# Designing a minibinder for a bacteriocin immunity protein

The target is a bacteriocin immunity protein from Leuconostoc, or possibly one domain of it. The site is a largely helical surface in its C-terminal half, where leucines, isoleucines and aromatic residues mix with polar and basic ones. Every structure and binding outcome described here comes from computation, not measurement.

Target sequence: MFKNNDQKFLMSFVSNHANLTDAEKNIISKTLNQLNDQHVSQYREMGLLTHSLQILSLNCKLSTDGLLLLKKLHQKDWFVGILYNLRFLR

Starting binder, 90 residues: MSERERKIARLEKIRDDIRRYYQAYKAGDPSAMKKAVEALEEAKEIVKEDFPEAVEPFERLKRLILEEGLMELAAGKAHSFILMLIDKLQ

Co-folded model of the target and the binder:
């Protein structure tokens, strides 16, 4: 499945938000590398990014820019994103 | 203080409590999962009239803990889900 929109979104976000921490940049970079691989589920990789940001938040390591990214990941897919994330590991 | 502001304050406390219960769980506190489930029930009750669509997600989060023992997954999802509900109340 073609996922240019997810890659474009993440690359633009990193370019426009200078205060991302090294941990946040590392997580985003890992996701971007996975999104280049056409054999990888793009939807699953975006869900893993969301989970990584949630864990940073639970450990008080999520910056203001990281929080904004997390909110943007949820805003477009409110019900789909919530329901899929609750279900996908079962 | 308005009813809406009281709901937001209560949800912010519950969100912080869930983070604390996650940390307690990681530290081996056997009561952390039960306390997290109680916090999820309270959050559900606070928002069920404003967001009836949130009821099933909260029930699924409780089941992740009670039936699957997946405290980290449930706490991460709950922490960000409550954040989204707070934003929608504002």
């Amino acid at each position: 499945m073609f996922k240019n929109n997810d890659q474009k979104f993440l690359m633009s976000f990193v370019s426009n938000h200078a205060n991302l921490t090294d941990a946040e940049k590392n997580i985003i970079s890992k996701t971007l590398n996975q999104l280049n691989d056409q054999h990888v589920s793009q939807y699953r990789e975006m869900g893993l990014l969301t989970h990584s940001l949630q864990i940073l938040s639970l450990n008080c390591k999520l910056s203001t820019d990281g929080l904004l990214l997390l909110k943007k990941l949820h805003q477009k897919d409110w019900f789909v994103g919530i329901l899929y994330n609750l279900r996908f590991l079962r | 203080m308005s009813e809406r502001e009281r709901k937001i304050a209560r949800l912010e406390k519950i969100r912080d409590d869930i983070r604390r219960y996650y940390q307690a769980y990681k530290a081996g506190d056997p009561s952390a999962m039960k306390k997290a489930v109680e916090a999820l029930e309270e959050a559900k009750e606070i928002v069920k009239e404003d967001f009836p669509e949130a009821v099933e997600p909260f029930e699924r989060l409780k089941r992740l803990i009670l039936e699957e023992g997946l405290m980290e997954l449930a706490a991460g999802k709950a922490h960000s889900f409550i954040l989204m509900l707070i934003d929608k109340l504002q």

Binder helices 1 and 4 meet the region around target Leu58, while helices 3 and 4 cover the stretch from target Trp78 to Arg90. Each variant is built on and compared with the reference, the best design so far. Residues belong to the binder unless marked as the target's.

## Variant 1

Relative to the reference, Arg19 to Phe with Glu72 to Asp is predicted to weaken the association greatly. In the reference, Arg19 lies against target Leu58 and Cys60, and Glu72 against target Ile55. A rigid ring or a shorter acid may fit these places poorly, but the variant yields no reliable complex to inspect.

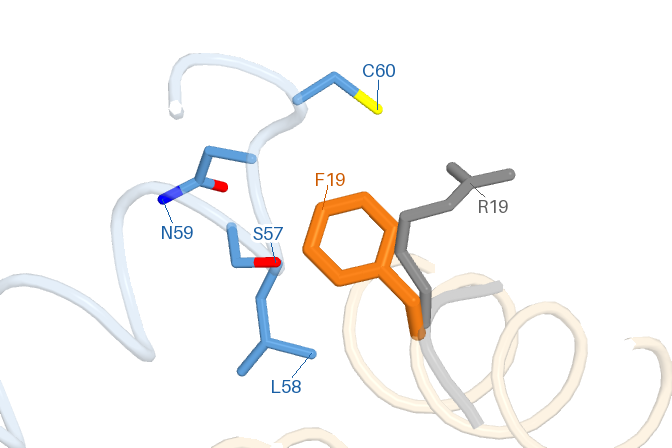
Arg19 to Phe, overlaid on the earlier pose near target Leu58 and Cys60, with the old side chain gray, the new one orange and target residues blue. The close-ups each come from a single predicted structure, whose polar contacts are dashed; the discussion ignores those that don't recur across predictions.

## Variant 2

Our calculations indicate that Lys26 to Ala, Glu68 to Gln, Ser80 to Asn and Asp87 to Gln together strongly disfavor complex formation. No dependable pose emerges. The reference has hydrogen bonds from Lys26 to target Asn59 and from Ser80 to target Gln54 and His74, plus a salt bridge from Asp87 to target Lys71. Disturbing them all at once is a plausible cause.

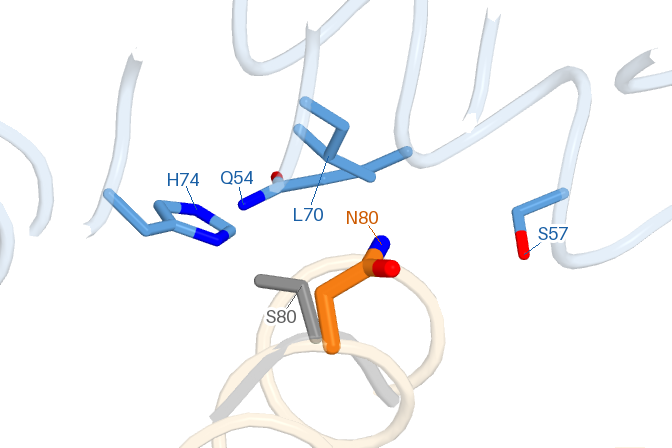
Ser80 to Asn, with target Gln54, Ser57, Leu70 and His74.

## Variant 3

Consider Lys26 to Glu with Leu85 to Ala. The pair hurts predicted binding and leaves the pose uncertain. Glutamate cannot donate the hydrogen bond that lysine can offer target Asn59, and alanine has much less surface than leucine to lay against target Trp78. Either could be responsible.

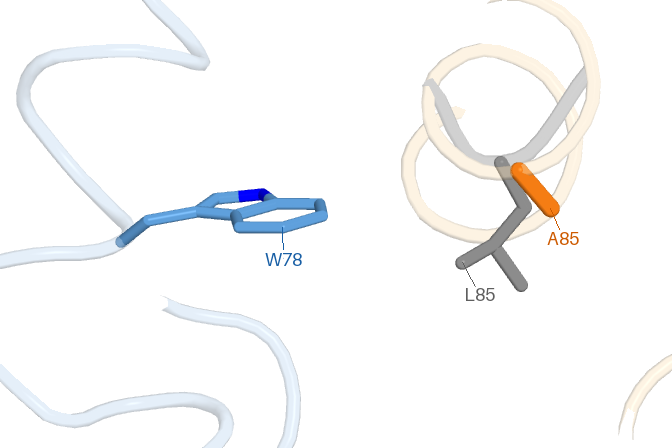
Leu85 to Ala, with target Trp78.

## Variant 4

Relative to the reference, Arg60 to Glu with Lys88 to Arg strengthens the modelled association. Both positions keep their partners, target Leu86 and Trp78 respectively. Nearby, Glu56 gains a salt bridge to target Arg87, although Arg63 approaches the like-charged target Arg90 and Leu73 leaves target Leu89. A more acidic helix 3 probably suits these target arginines, but neither substitution is tested alone. Both carry forward into the new reference.

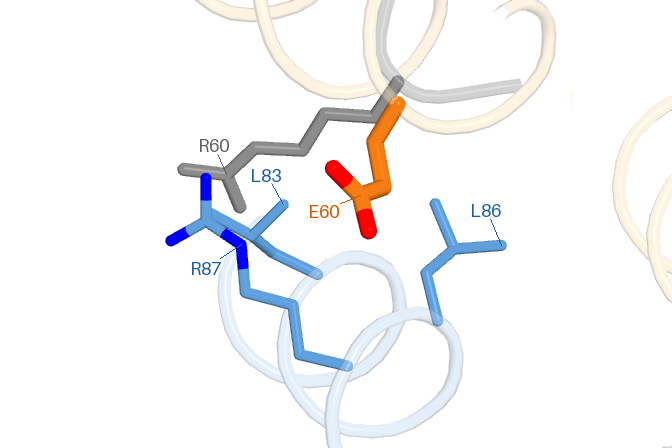
Arg60 to Glu, with target Leu83, Leu86 and Arg87.

## Variant 5

Our calculations indicate that Glu56 to Phe, Leu61 to Phe, Glu68 to Val and Leu85 to Phe strongly disfavor the complex. The acids being replaced pair with target Arg87 and Arg90, and the leucines touch target Leu86 and Trp78. Three new rings may crowd the interface, though without a trustworthy pose this remains conjecture.

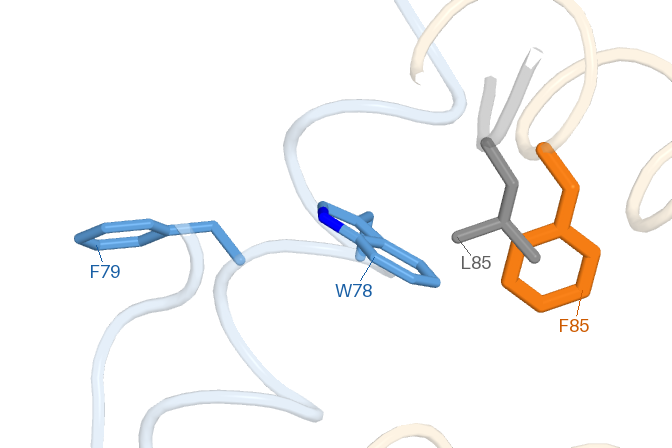
Leu85 to Phe, with target Trp78 and Phe79.

## Variant 6

Take Pro57 to Leu with Ala75 to Phe. Predicted binding suffers. Leu57 extends proline's contact with target Ile82 to target Leu83 and Leu86, and Phe75 stays on target Leu58. However, Phe81 loses target Ile82 and Ser80 loses target Leu70, suggesting that the added bulk displaces helix 4.

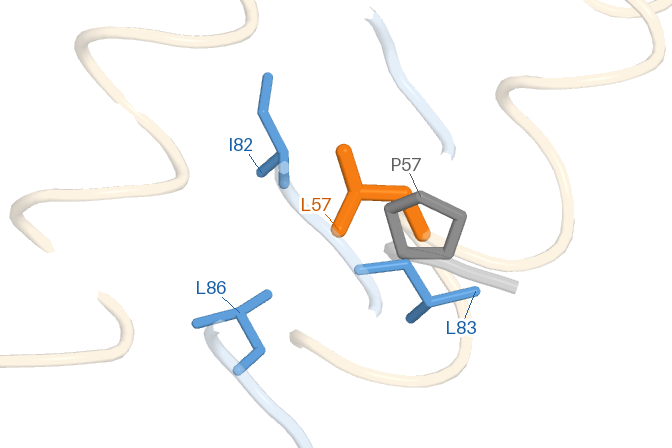
Pro57 to Leu, with target Ile82, Leu83 and Leu86.

## Variant 7

Against the reference, Ala54 to Met with Ala75 to Val weakens the predicted association. Ala54 only grazes target Phe79, whereas methionine reaches target Trp78, which Phe81 then loses. Val75 still meets target Leu58, but Leu83 parts from target Lys71. Methionine may compete with an existing contact, and β-branched valine is less suited to a helix than alanine.

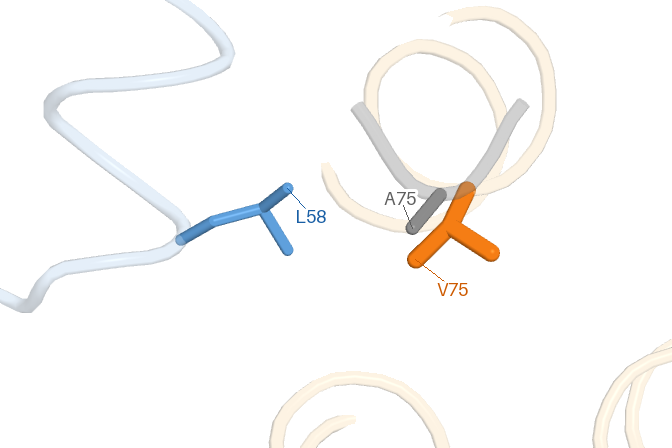
Ala75 to Val, with target Leu58.

## Variant 8

By our calculations, Leu70 to Lys with Phe81 to Met is roughly neutral toward complex formation, and neither is retained. Loop position 70 only brushes target Arg90 with either side chain. Met81 keeps target Ile82 and trades target Trp78 for Phe79, so a flexible hydrophobic chain appears able to replace the ring.

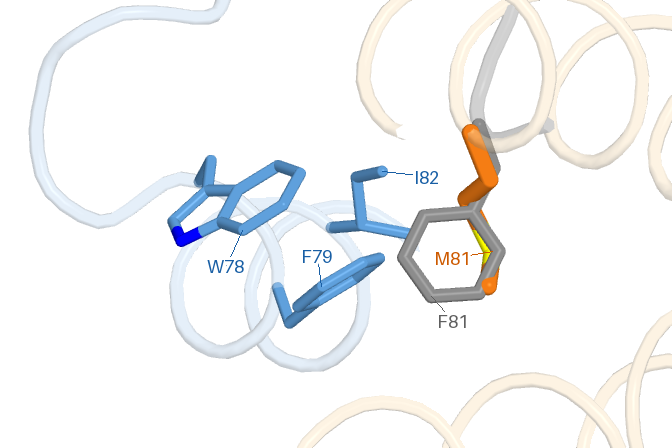
Phe81 to Met, with target Trp78, Phe79 and Ile82.

## Variant 9

Now consider Glu53 to Val, Ala75 to Arg, Gly76 to Leu and Leu83 to Asp. Predicted binding falls sharply, with no credible pose. Two large side chains replace small ones near target Leu58, a charge replaces the leucine touching target Leu67 and Lys71, and the residue facing target Phe79 is shortened. Their effects cannot be separated.

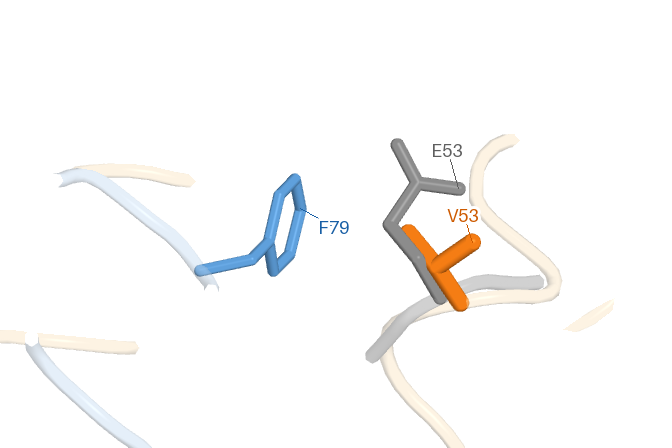
Glu53 to Val, overlaid on the earlier pose beside target Phe79.

## Variant 10

Relative to the reference, Ala54 to Val with Glu68 to Gln leaves the predicted association essentially unchanged, so the reference stands. Val54 skims target Trp78 in place of Phe79. Gln68 gives up the salt bridge to target Arg90, and Glu56 loses its bridge to target Arg87. These ion pairs seem dispensable here, perhaps because water competes for them.

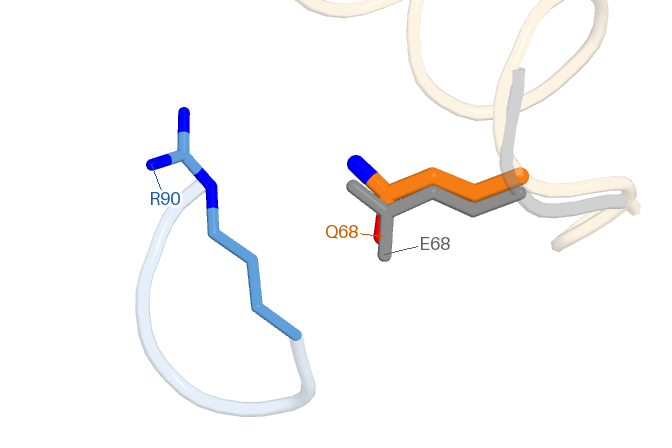
Glu68 to Gln, with target Arg90.

## Variant 11

Our calculations indicate that Glu56 to Asp with Leu64 to Asp is about neutral, and the reference is kept. Glu56 contacts target Leu83 and Arg87, and Leu64 lightly touches target Leu86 and Arg90. Neither aspartate holds a persistent contact, suggesting that these positions contribute little direct binding.

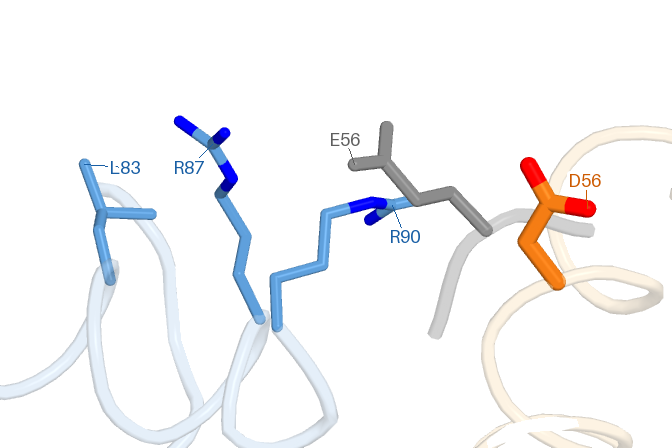
Glu56 to Asp, with target Leu83, Arg87 and Arg90.

## Variant 12

Take Arg20 to Glu, Gly76 to Ala, Phe81 to Met and Leu83 to Ile. Together they greatly help predicted binding, and all four enter the new reference.

Gly76 scarcely reaches target Gln54 and Leu58, whereas alanine rests against target Gln54 and Ile55. Its methyl group may fill a small gap while stabilizing the helix. Met81 keeps target Trp78 and Ile82, Ile83 touches target Leu67 and Lys71 more lightly than leucine, and position 20 has no lasting contact before or after. Arg19 gains hydrogen bonds to the backbone of target Ser57 and Leu58, while Gln23 loses its bonds to target Leu58 and Asn59. Ala76 is an attractive explanation, but the gain belongs to the set.

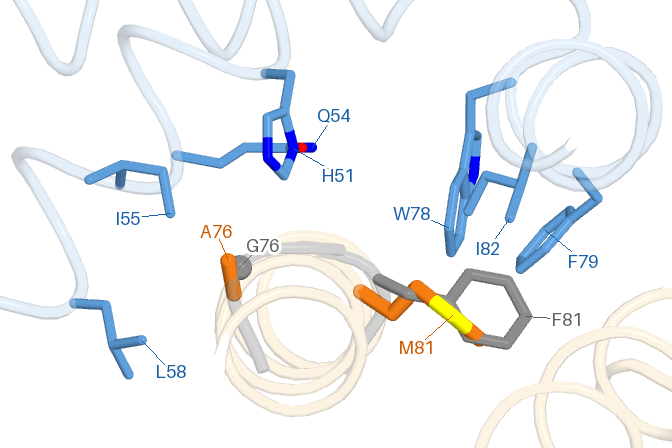
Phe81 to Met and Gly76 to Ala, with target Gln54, Ile55, Trp78 and Ile82 among the residues drawn.

## Variant 13

Relative to the reference, Ala75 to Leu with Ala76 to Leu greatly weakens the computed association. Leu76 adds target His51 and Leu58 to alanine's partners, but Leu75 loses target Leu58. Glu72 also leaves target Ile55, and Lys26 no longer bonds to target Asn59. The leucines probably overfill a closely fitting region.

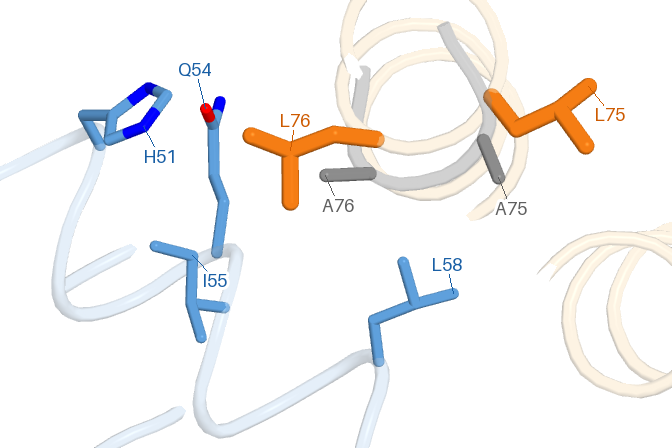
Ala75 to Leu and Ala76 to Leu, with target His51, Gln54, Ile55 and Leu58.

## Variant 14

Our calculations indicate that Leu73 to Val with Ala75 to Pro disfavors the complex. Val73 keeps target Leu89 but exchanges target Leu86 for His51, and Pro75 retains only marginal contact with target Leu58. The bond from Lys26 to target Asn59 is lost. Proline lacks a backbone amide hydrogen and may distort helix 4.

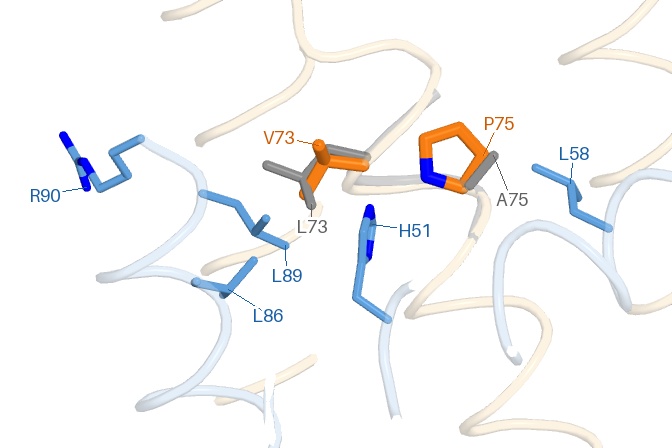
Leu73 to Val and Ala75 to Pro, with target His51, Leu58, Leu86 and Leu89.

## Variant 15

Consider Tyr22 to Glu, Glu53 to Leu, Pro57 to His and Glu68 to Tyr. They severely hurt predicted binding, and no pose is well defined. Tyr22 covers target Leu58 in the reference, a role that a charged side chain should fill poorly. The other substitutions alter the surface facing target Phe79, Leu83 and Arg90 and may share the cost.

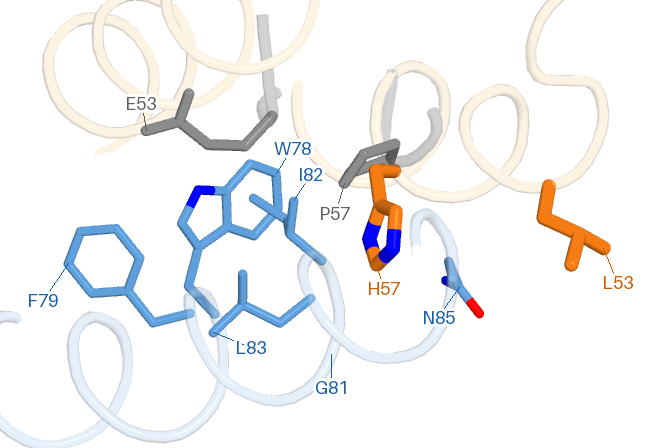
Pro57 to His and Glu53 to Leu, with target Trp78, Phe79, Ile82 and Leu83.

## Variant 16

Against the reference, Pro57 to Leu with Glu68 to Tyr markedly weakens the predicted association. Leucine packs against target Phe79, Ile82 and Leu83, where proline makes only slight contact, but Glu56 and Glu60 both lose target Leu83. Tyr68 forfeits the salt bridge to target Arg90. Since variant 10 tolerates that loss, added bulk is the likelier cause.

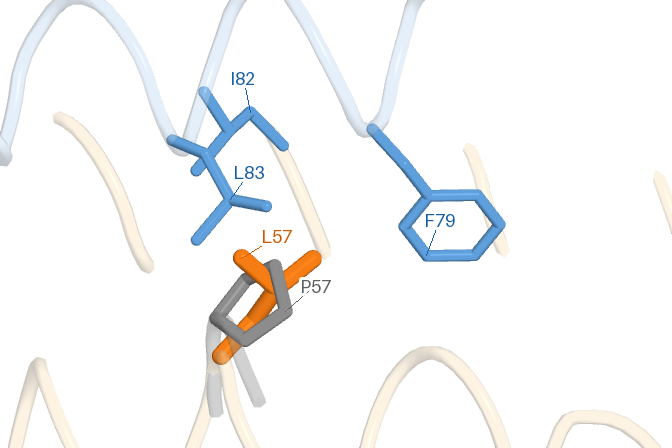
Pro57 to Leu, with target Phe79, Ile82 and Leu83.

## Variant 17

Our calculations indicate that Arg63 to Met with Glu72 to Lys strongly disfavors complex formation. Met63 removes a like-charge approach to target Arg90, and Lys72 still touches target Ile55. Glu56 and Glu60 gain salt bridges to target Arg87, while Glu60 loses target Arg90, Leu64 loses target Leu86 and Lys26 loses target Asn59. These mixed changes do not readily explain so large a decline.

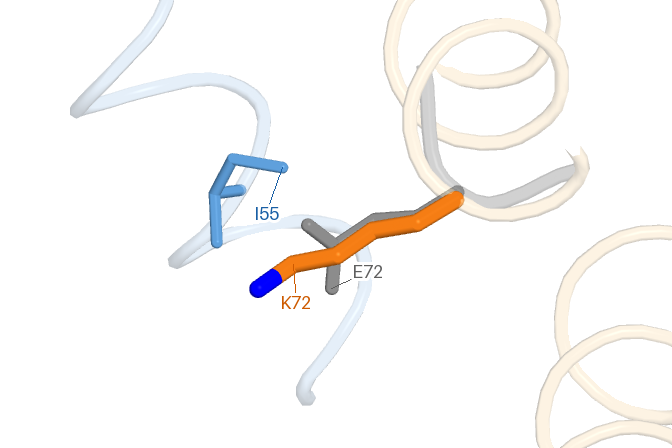
Glu72 to Lys, with target Ile55.

## What the target favors

The best design is variant 12, with a confidently modelled interface and far better predicted binding than the start. It carries Arg20 to Glu, Arg60 to Glu, Gly76 to Ala, Phe81 to Met, Leu83 to Ile and Lys88 to Arg.

Final sequence: MSERERKIARLEKIRDDIREYYQAYKAGDPSAMKKAVEALEEAKEIVKEDFPEAVEPFEELKRLILEEGLMELAAAKAHSMIIMLIDRLQ

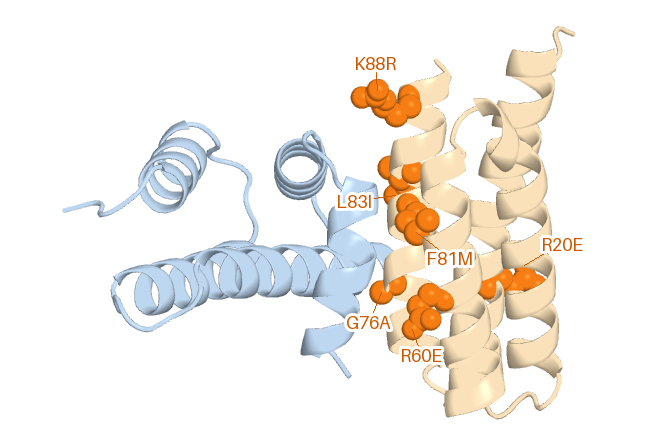
The final complex, with the target pale blue, the binder pale orange and side chains that differ from the start as orange spheres.

Because substitutions come in groups, preferences at single positions are inferences. The predictions favor a closely fitting helix 4, with alanines at 75 and 76 against target Gln54, Ile55 and Leu58. They favor hydrophobic Met81, Met84 and Leu85 around target Trp78, Leu61 and Leu73 on target Leu86, and Tyr22 over target Leu58.

The preferred polar arrangement places Arg19 at the backbone of target Ser57 and Leu58, Lys26 at target Asn59, Ser80 at target Gln54 and His74, and Asp87 at target Lys71. An acidic helix 3, including Glu60, appears to suit the target's terminal arginines, although the salt bridges from 56 and 68 seem expendable.

The predictions argue against replacing Ala75, Leu85 or Glu72, enlarging Pro57, going as large as leucine at 76, or putting a charge at 83. On this surface, they favor side chains that fit without displacing their neighbors.